User: The target is a relaxase/mobilization nuclease domain-containing protein from Eubacteriales.

Target sequence: MELVKIVNGEYKNRDALSNVIHYITNPEKTEHYIGAIGVNPYDPQKMVDQMLLVKKVFGKEDGHRNVRHFIISFDKKDHITPEEAQWIAEDVAKFYSSRYQICYGVHLNTDDLHIHFALNTVSFIDGKLFSEGWMELERLKRYVNEVILKYRLIKSGDVLN

Starting minibinder: VLKAIKILAEMIKDGDKEYAGQQRNLMEQVKKYVAKNATEEEKKEADKLFKELAKELEKKESQ

Predicted complex (target, then binder):
Amino acid sequence: MELVKIVNGEYKNRDALSNVIHYITNPEKTEHYIGAIGVNPYDPQKMVDQMLLVKKVFGKEDGHRNVRHFIISFDKKDHITPEEAQWIAEDVAKFYSSRYQICYGVHLNTDDLHIHFALNTVSFIDGKLFSEGWMELERLKRYVNEVILKYRLIKSGDVLN
Amino acid sequence: VLKAIKILAEMIKDGDKEYAGQQRNLMEQVKKYVAKNATEEEKKEADKLFKELAKELEKKESQ
């Protein structure tokens, strides 16, 4: 059973984006299971700079939540490996990547494996702010379930590829 | 201003060809930013850089 939740915090200040990205890519927590779409995943500061560029060119550096931080938690009983979590994270990231820069880190420091995502709230397409609310969370949950179902079918050998 | 173009160049270099259209759209936004905020000398250097980046994106899109 997976759980998707929004992480609440002080995400309106200018440092929030940097703080979240450095937190989720911390090598002590993730052991190299990081990725990104629309930004460079292997240099956290380059990731921050690339996301800040989008905010700057669209004039939306202030006055809104600067990062959307959400997580997927897997129950220990699901026996999800870090490699499997990374595969899931890549597919989940694609839900947003056509419009928003996004990165993730698989955190291994607890019994329940967590995938942390950080999303730039300013679209690189048109500069529109990310829509926050229960309807968007519902869409994300549905997509995550579809990704996990696909993975489970591949693991069981029901789907050839 | 030139720093913004450097960051854009790194994004284009590091990015997959699947995202070339998105990077082209961002390049147009960076051009608008440069037009509003750059000195005349910075605009001249920027024009050279944008031409080179446009060729890089075209090459990726044609692969």

Everything said here about structures and binding comes from computational predictions, not measurements.

If we swap I7N and L26F into the binder, does it hold onto the target any differently?

Model: Not really; the predicted hold is about the same. On the binder's second helix, L26 rests against target V54, while the larger F26 also reaches L53, V57, F58 and F124. On the first helix, I7 lies against target D49, Q50 and L53, but N7 keeps only L53. A gain and a loss may be cancelling. The starting design remains the template, the best so far and the basis for new mutations.

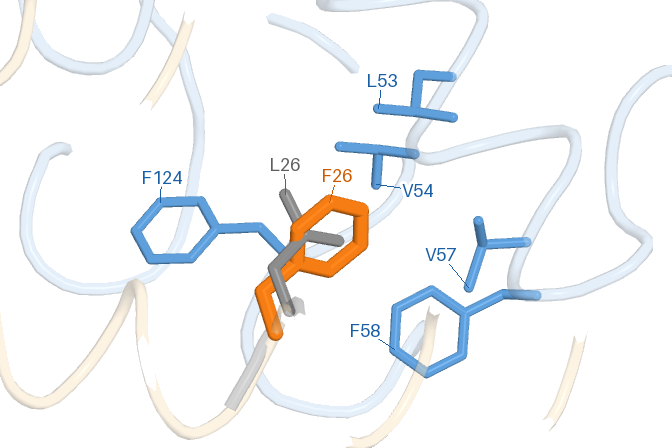
L26F beside target L53, V54, V57, F58 and F124, with the old side chain gray, the new one orange and target residues blue. These views use one predicted model apiece and draw its polar contacts as dashes; the description keeps to bonds found in a majority of the models.

User: What is the expected binding outcome of I7M with Q22N?

Model: Probably diminished binding. In the template, I7 meets target D49, Q50 and L53, and Q22, on the second helix, meets target F124 and I125. The variant has no reliable placement, so its contacts cannot explain the decline. Neither mutation is kept.

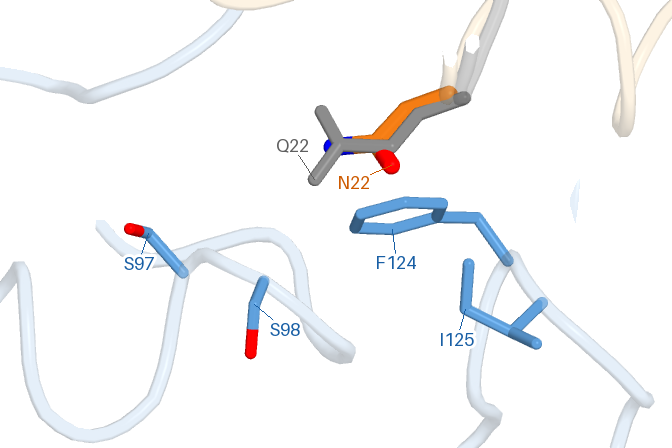
Q22N near target S97, S98, F124 and I125.

User: Do Q22L and V30W make this a weaker binder?

Model: Yes, it is predicted to be far weaker. Q22L removes an amide beside target F124 and I125, and V30W enlarges a second-helix residue that only grazes target V57. Tryptophan may not fit there, but the modelled complex is too uncertain to tell. The template stands.

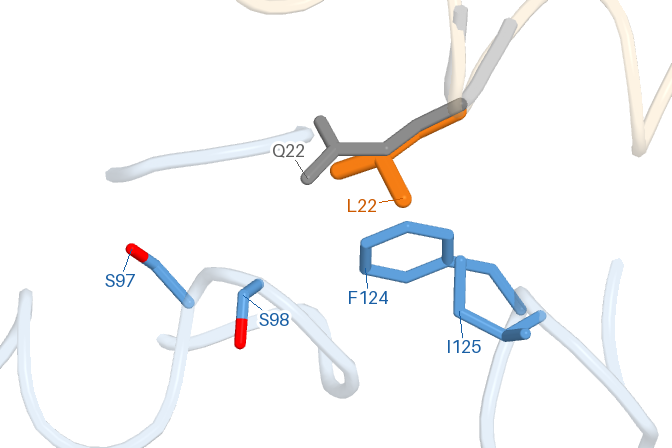
Q22L laid onto the earlier design's pose, near target F124 and I125.

User: For E10Q with Q29W, which way does binding move, if at all?

Model: Downward: predicted binding deteriorates sharply. The binder's E10, on the first helix, lightly touches target K46 and Q50, while its Q29, on the second, leans on target V57 and F58. Lost charge or added bulk could be responsible, though no dependable pose emerges. Both mutations are dropped.

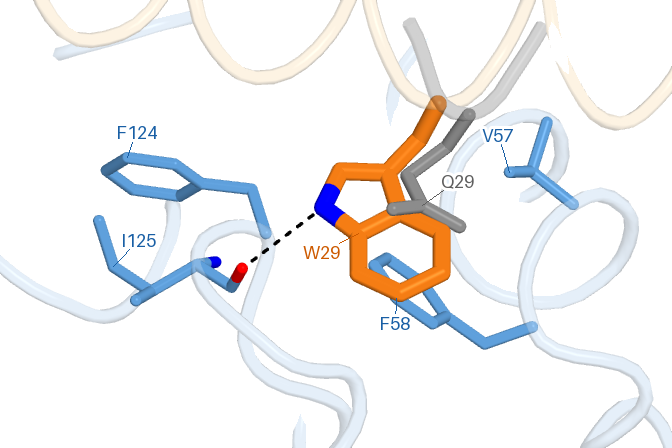
Q29W beside target V57, F58, F124 and I125.

User: With Y19R and L26F swapped in, does the binder hold on any differently?

Model: Yes, it is predicted to hold on better. On the second helix, R19 keeps the tyrosine's contact with target I37, and F26 extends beyond target V54 to L53, V57 and F58. Binder D14 also settles against target N40, although binder Q22 and N25 lose their contacts with target I125. An aromatic ring plausibly covers the hydrophobic patch better than leucine, but this step isolates neither mutation. Both enter the template.

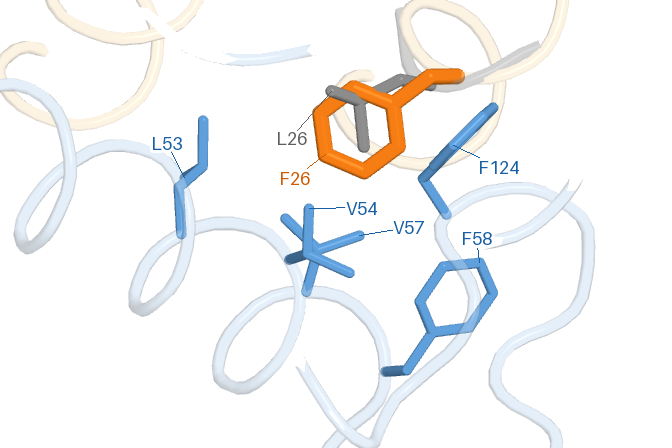
L26F among target L53, V54, V57, F58 and F124.

User: What outcome is expected from E10Y with V30N?

Model: Probably much diminished binding. In the current template, E10 forms a salt bridge with target K46; Y10 touches that lysine but cannot pair with its charge. N30, like the valine, makes only glancing contact, and binder D14 loses its hydrogen bond to target N40. The lost polar links are a likely cause. The template is unchanged.

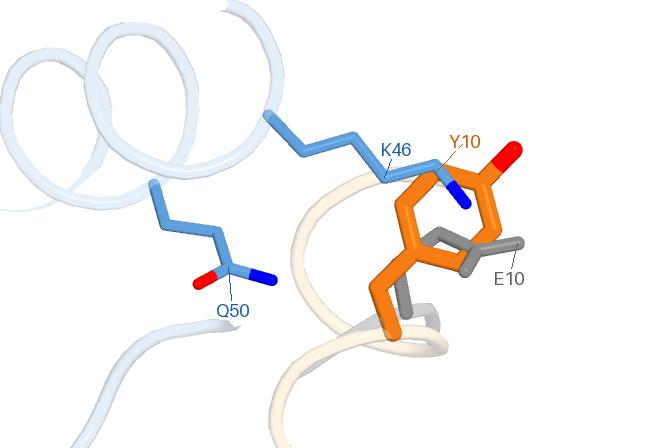
E10Y beside target K46 and Q50.

User: Do Q22H and F26L weaken the binder?

Model: Yes, modelled binding is weaker. H22 adds target I125 to the glutamine's contact with target F124, and binder N25 regains its hydrogen bond to the I125 backbone. However, L26 keeps only target V54, giving up L53, V57 and F58. The gains apparently cannot make up for the ring, so the template retains Q22 and F26.

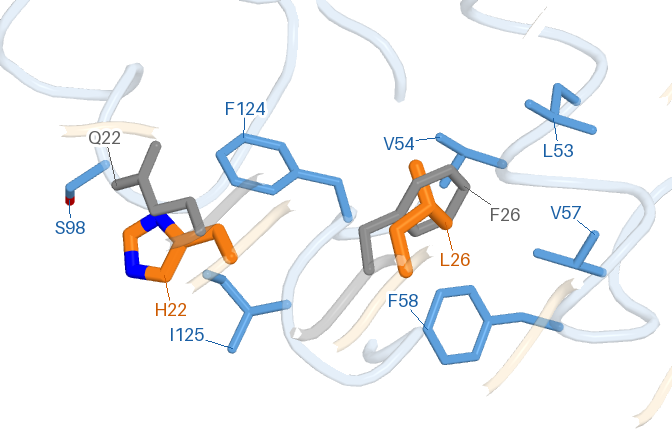
F26L and Q22H with target L53, V54, V57, F58, F124 and I125.

User: For I7M with R19K, what is the direction of any change?

Model: Steeply downward, by prediction. M7 retains target Q50 but loses D49 and L53, while K19 leaves target I37 and merely brushes S97 and S98. Both mutations look conservative, which suggests that shape and reach matter beyond hydrophobicity or charge. Neither is carried forward.

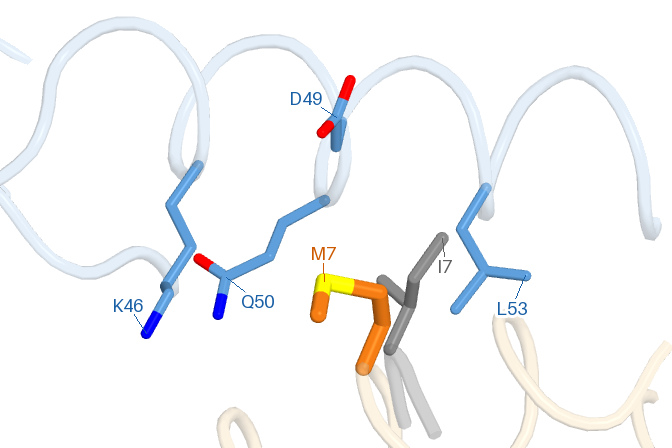
I7M beside target K46, D49, Q50 and L53.

User: If we introduce A4L and N25H, does the hold on the target change?

Model: Yes, the computed hold improves. On the first helix, A4 hardly reaches target L53, whereas L4 rests against both L53 and K56. On the second, N25 has no steady contact in the template, whereas H25 lies against target I125 and hydrogen-bonds to its backbone. Each longer side chain seems to close a gap, though their contributions cannot be separated. Both join Y19R and L26F in the template.

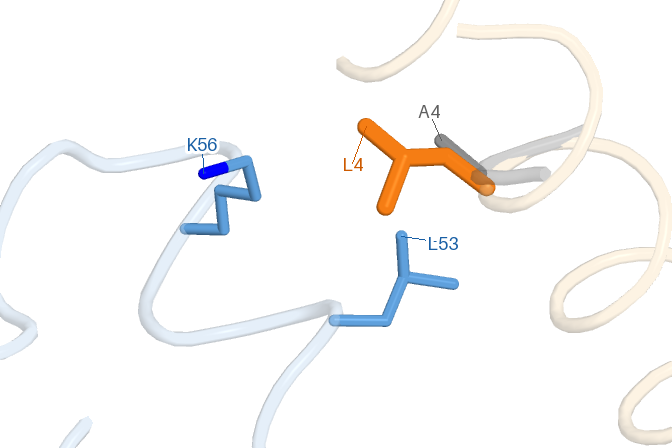
A4L beside target L53 and K56.

User: What should we expect from R19Y with Q22N?

Model: Probably diminished binding. Y19 still meets target I37 and N22 still meets target F124, just as the old residues do, so the contacts do not explain this step. The template keeps R19 and Q22.

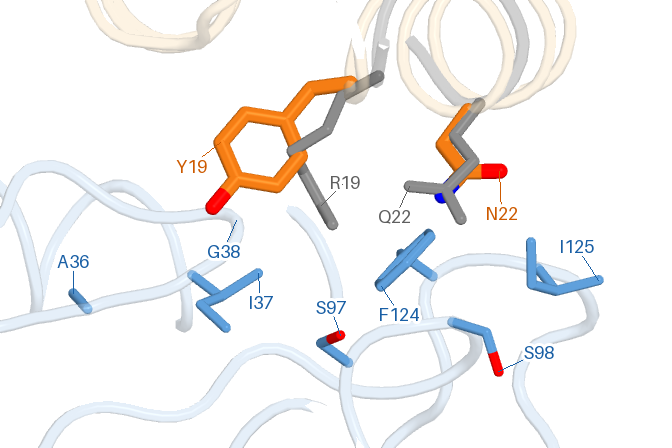
Q22N and R19Y near target I37, S97, S98, F124 and I125.

User: Is the binder weaker with D14N and F26Y?

Model: Yes, far weaker in the prediction. The template's D14, on the first helix, hydrogen-bonds to target N40 and Q50, and its F26 now covers target L53, V54, V57, F58 and F124. Neutralizing the aspartate or putting a hydroxyl into that oily patch could be costly, but the variant cannot be placed reliably. It is set aside.

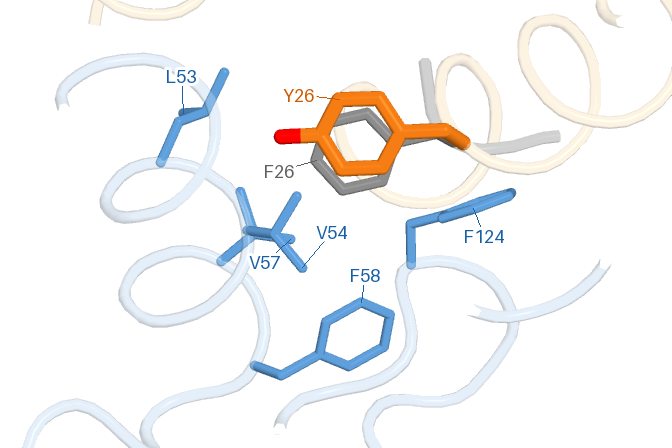
F26Y among target L53, V54, V57, F58 and F124.

User: In which direction, if any, do I7Y and E10V move binding?

Model: Downward: modelled binding deteriorates greatly, and the binder shifts position. Y7 gives up target D49 and L53, lies against Q50 and V54, and hydrogen-bonds to Q101 and the G38 backbone. V10 loses the salt bridge to target K46, and binder D14 loses its bond to target N40. The new hydrogen bonds appear not to repay the disruption. The template stays.

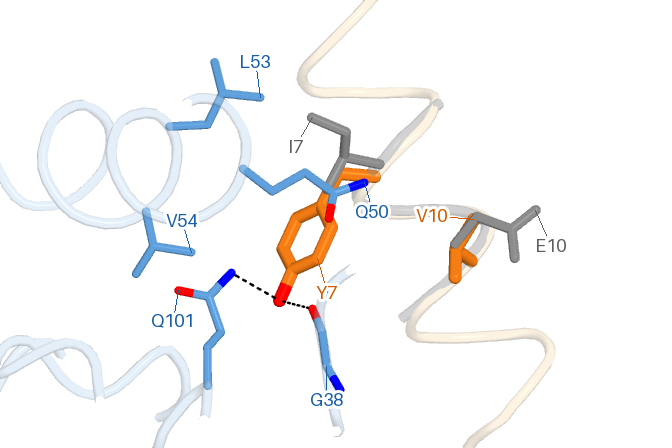
I7Y and E10V, with the old binder laid onto the new pose, near target G38, Q50, L53, V54 and Q101.

User: Does swapping in E10Y and V30A alter the binder's hold?

Model: Yes, it is predicted to lose much of its hold. E10Y removes the charge partner of target K46, and V30A trims a residue that only skims target V57. No trustworthy pose results, but the decline fits the earlier losses when binder E10 is replaced. Neither mutation is adopted.

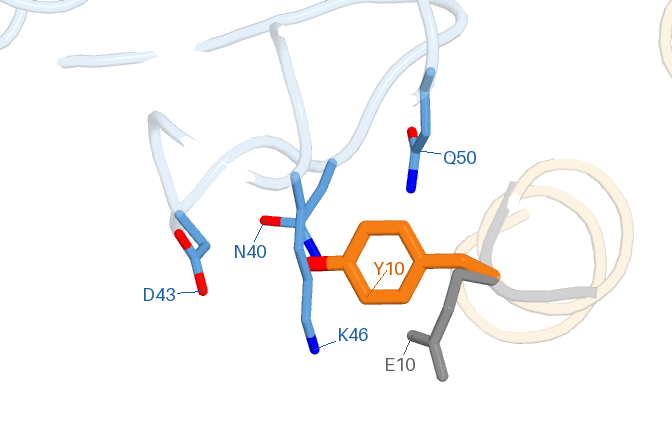
E10Y laid onto the earlier design's pose, near target N40, D43, K46 and Q50.

User: What is the expected outcome of L8G with M11D?

Model: Probably greatly diminished binding. On the first helix, L8 scarcely touches target L53, and M11 rests on target Q50. Glycine may destabilize the helix, and aspartate puts a short, charged group in place of a long, nonpolar one. With the new pose uncertain, these remain guesses. The template is retained.

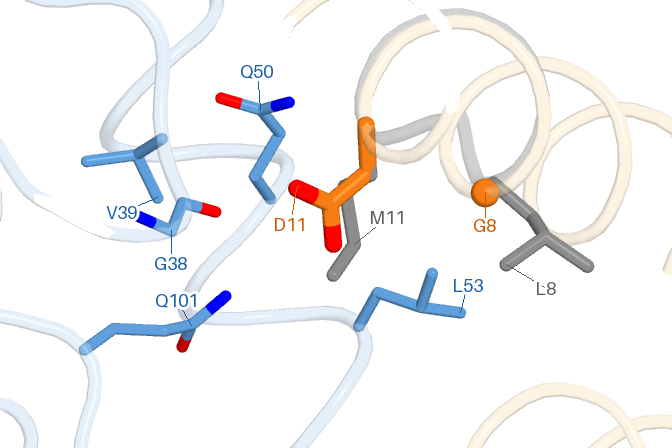
M11D and L8G near target G38, V39, Q50, L53 and Q101.

User: Do E10K and Y33M make a weaker binder?

Model: Yes, predicted binding is much weaker. E10K puts a positive charge where the template pairs with target K46, inviting repulsion. Y33M removes a second-helix ring that lies across target K56 and V57. Either could matter, and there is no reliable pose to distinguish them. Both are left out.

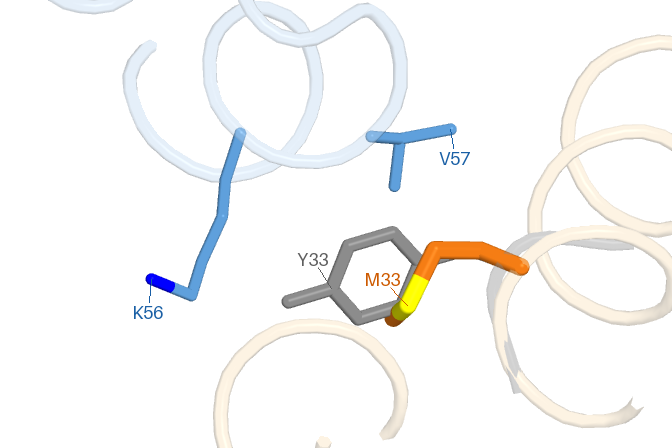
Y33M laid onto the earlier design's pose, beside target K56 and V57.

User: For F26I with V30I, which way does any change go?

Model: Downward, with a large predicted loss. I26 keeps only target F124 from the ring's broad patch. I30 gains contact with target L53, but binder D14 loses its hydrogen bond to target Q50. A branched aliphatic side chain seems a poor substitute for the flat ring. The template keeps F26 and V30.

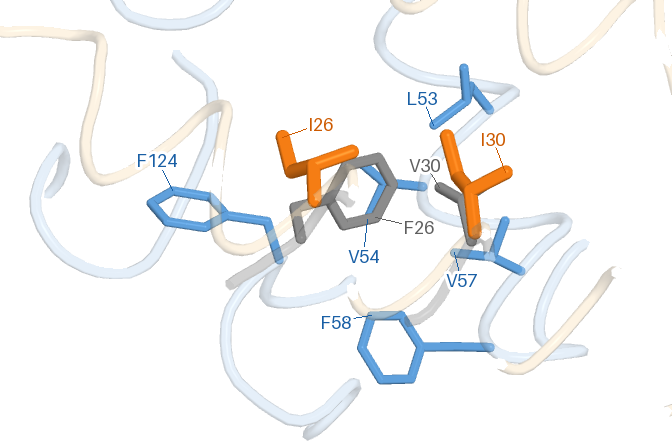
F26I and V30I among target L53, V54, V57, F58 and F124.

User: With E10W and R19V, does the binder hold on differently?

Model: Yes, its modelled hold is far poorer. W10 lies against target K46 and Q50 but forms no salt bridge, and the short V19 hardly reaches target I37, which arginine contacts. Added surface apparently cannot replace charge pairing and reach. Neither mutation is kept.

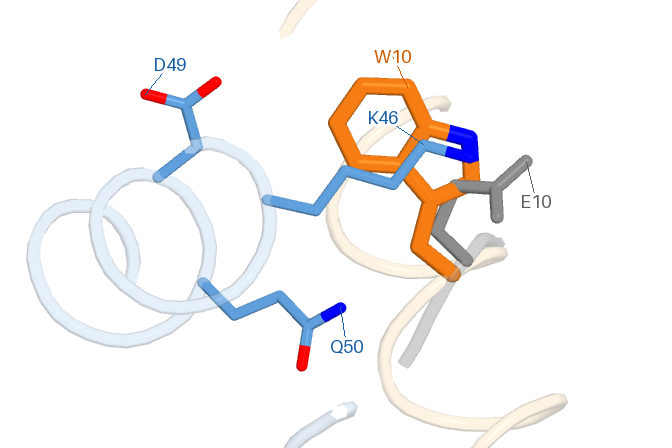
E10W beside target K46, D49 and Q50.

User: What binding outcome is expected for E10R with M11F?

Model: Probably much diminished binding. R10 may repel target K46, which glutamate attracts, and a rigid F11 may fit against target Q50 less easily than flexible methionine. The variant's placement is too doubtful to confirm either idea. The template stands.

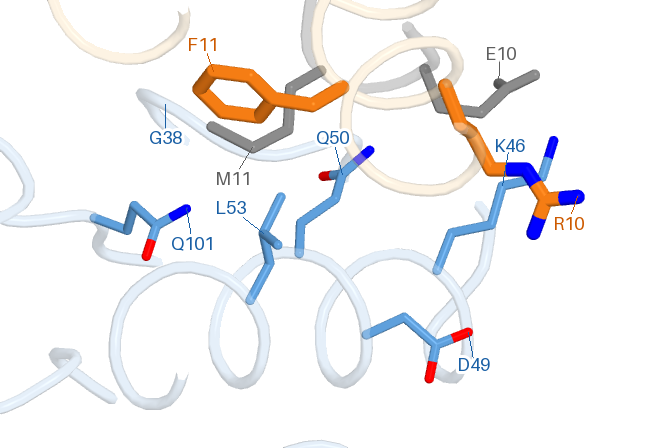
M11F and E10R near target G38, K46, D49, Q50, L53 and Q101.

User: Do I7S and F26W weaken binding?

Model: Yes, the predicted weakening is large. Serine offers less surface than I7 presents to target D49, Q50 and L53, and tryptophan may be too big for the patch around target V54 that F26 occupies. No dependable pose shows the new contacts, and both mutations are discarded.

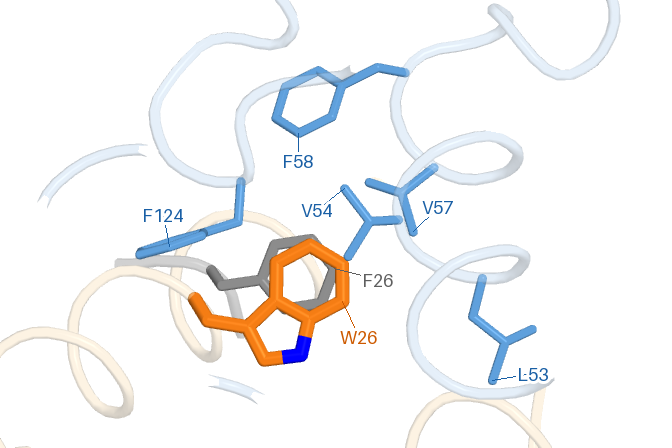
F26W among target L53, V54, V57, F58 and F124.

User: Which design is best overall, and what does this target want from a binder?

Model: The template carrying A4L, Y19R, N25H and L26F is predicted to bind far better than the start, with a confidently modelled interface.

Final sequence: VLKLIKILAEMIKDGDKERAGQQRHFMEQVKKYVAKNATEEEKKEADKLFKELAKELEKKESQ

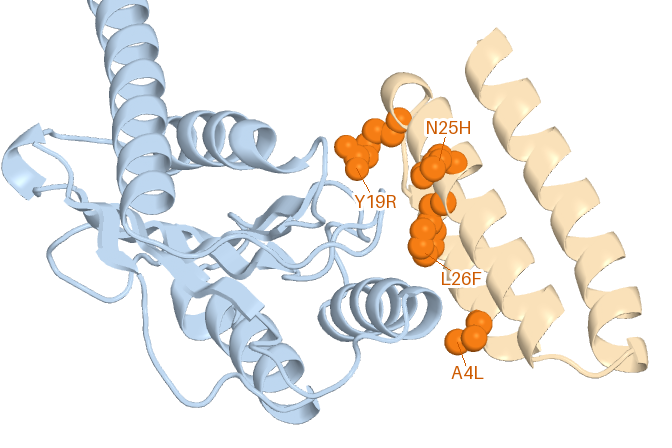
The whole final complex, with the target pale blue, the binder pale orange and the side chains that differ from the start as orange spheres.

On the binder's first helix, the predictions favor leucine at 4 against target L53 and K56, isoleucine at 7 against target D49, Q50 and L53, and methionine at 11 against target Q50. They also favor acidic residues at 10, pairing with target K46, and 14, hydrogen-bonding to target N40 and Q50.

On the second helix, they favor phenylalanine at 26 over the target's hydrophobic patch of L53, V54, V57, F58 and F124. Around it, binder R19 reaches target I37, Q22 meets target F124, H25 bonds to the target's I125 backbone, Q29 meets target F58, and Y33 covers target K56 and V57.

The predictions argue against removing or reversing the charge at binder position 10, exchanging F26 for an aliphatic residue or a larger or more polar ring, and assuming that conservative swaps at 7 or 19 are safe. Every variant altering Q22 or V30 also fares worse. Because the mutations come in pairs, each preference for a single position remains an inference.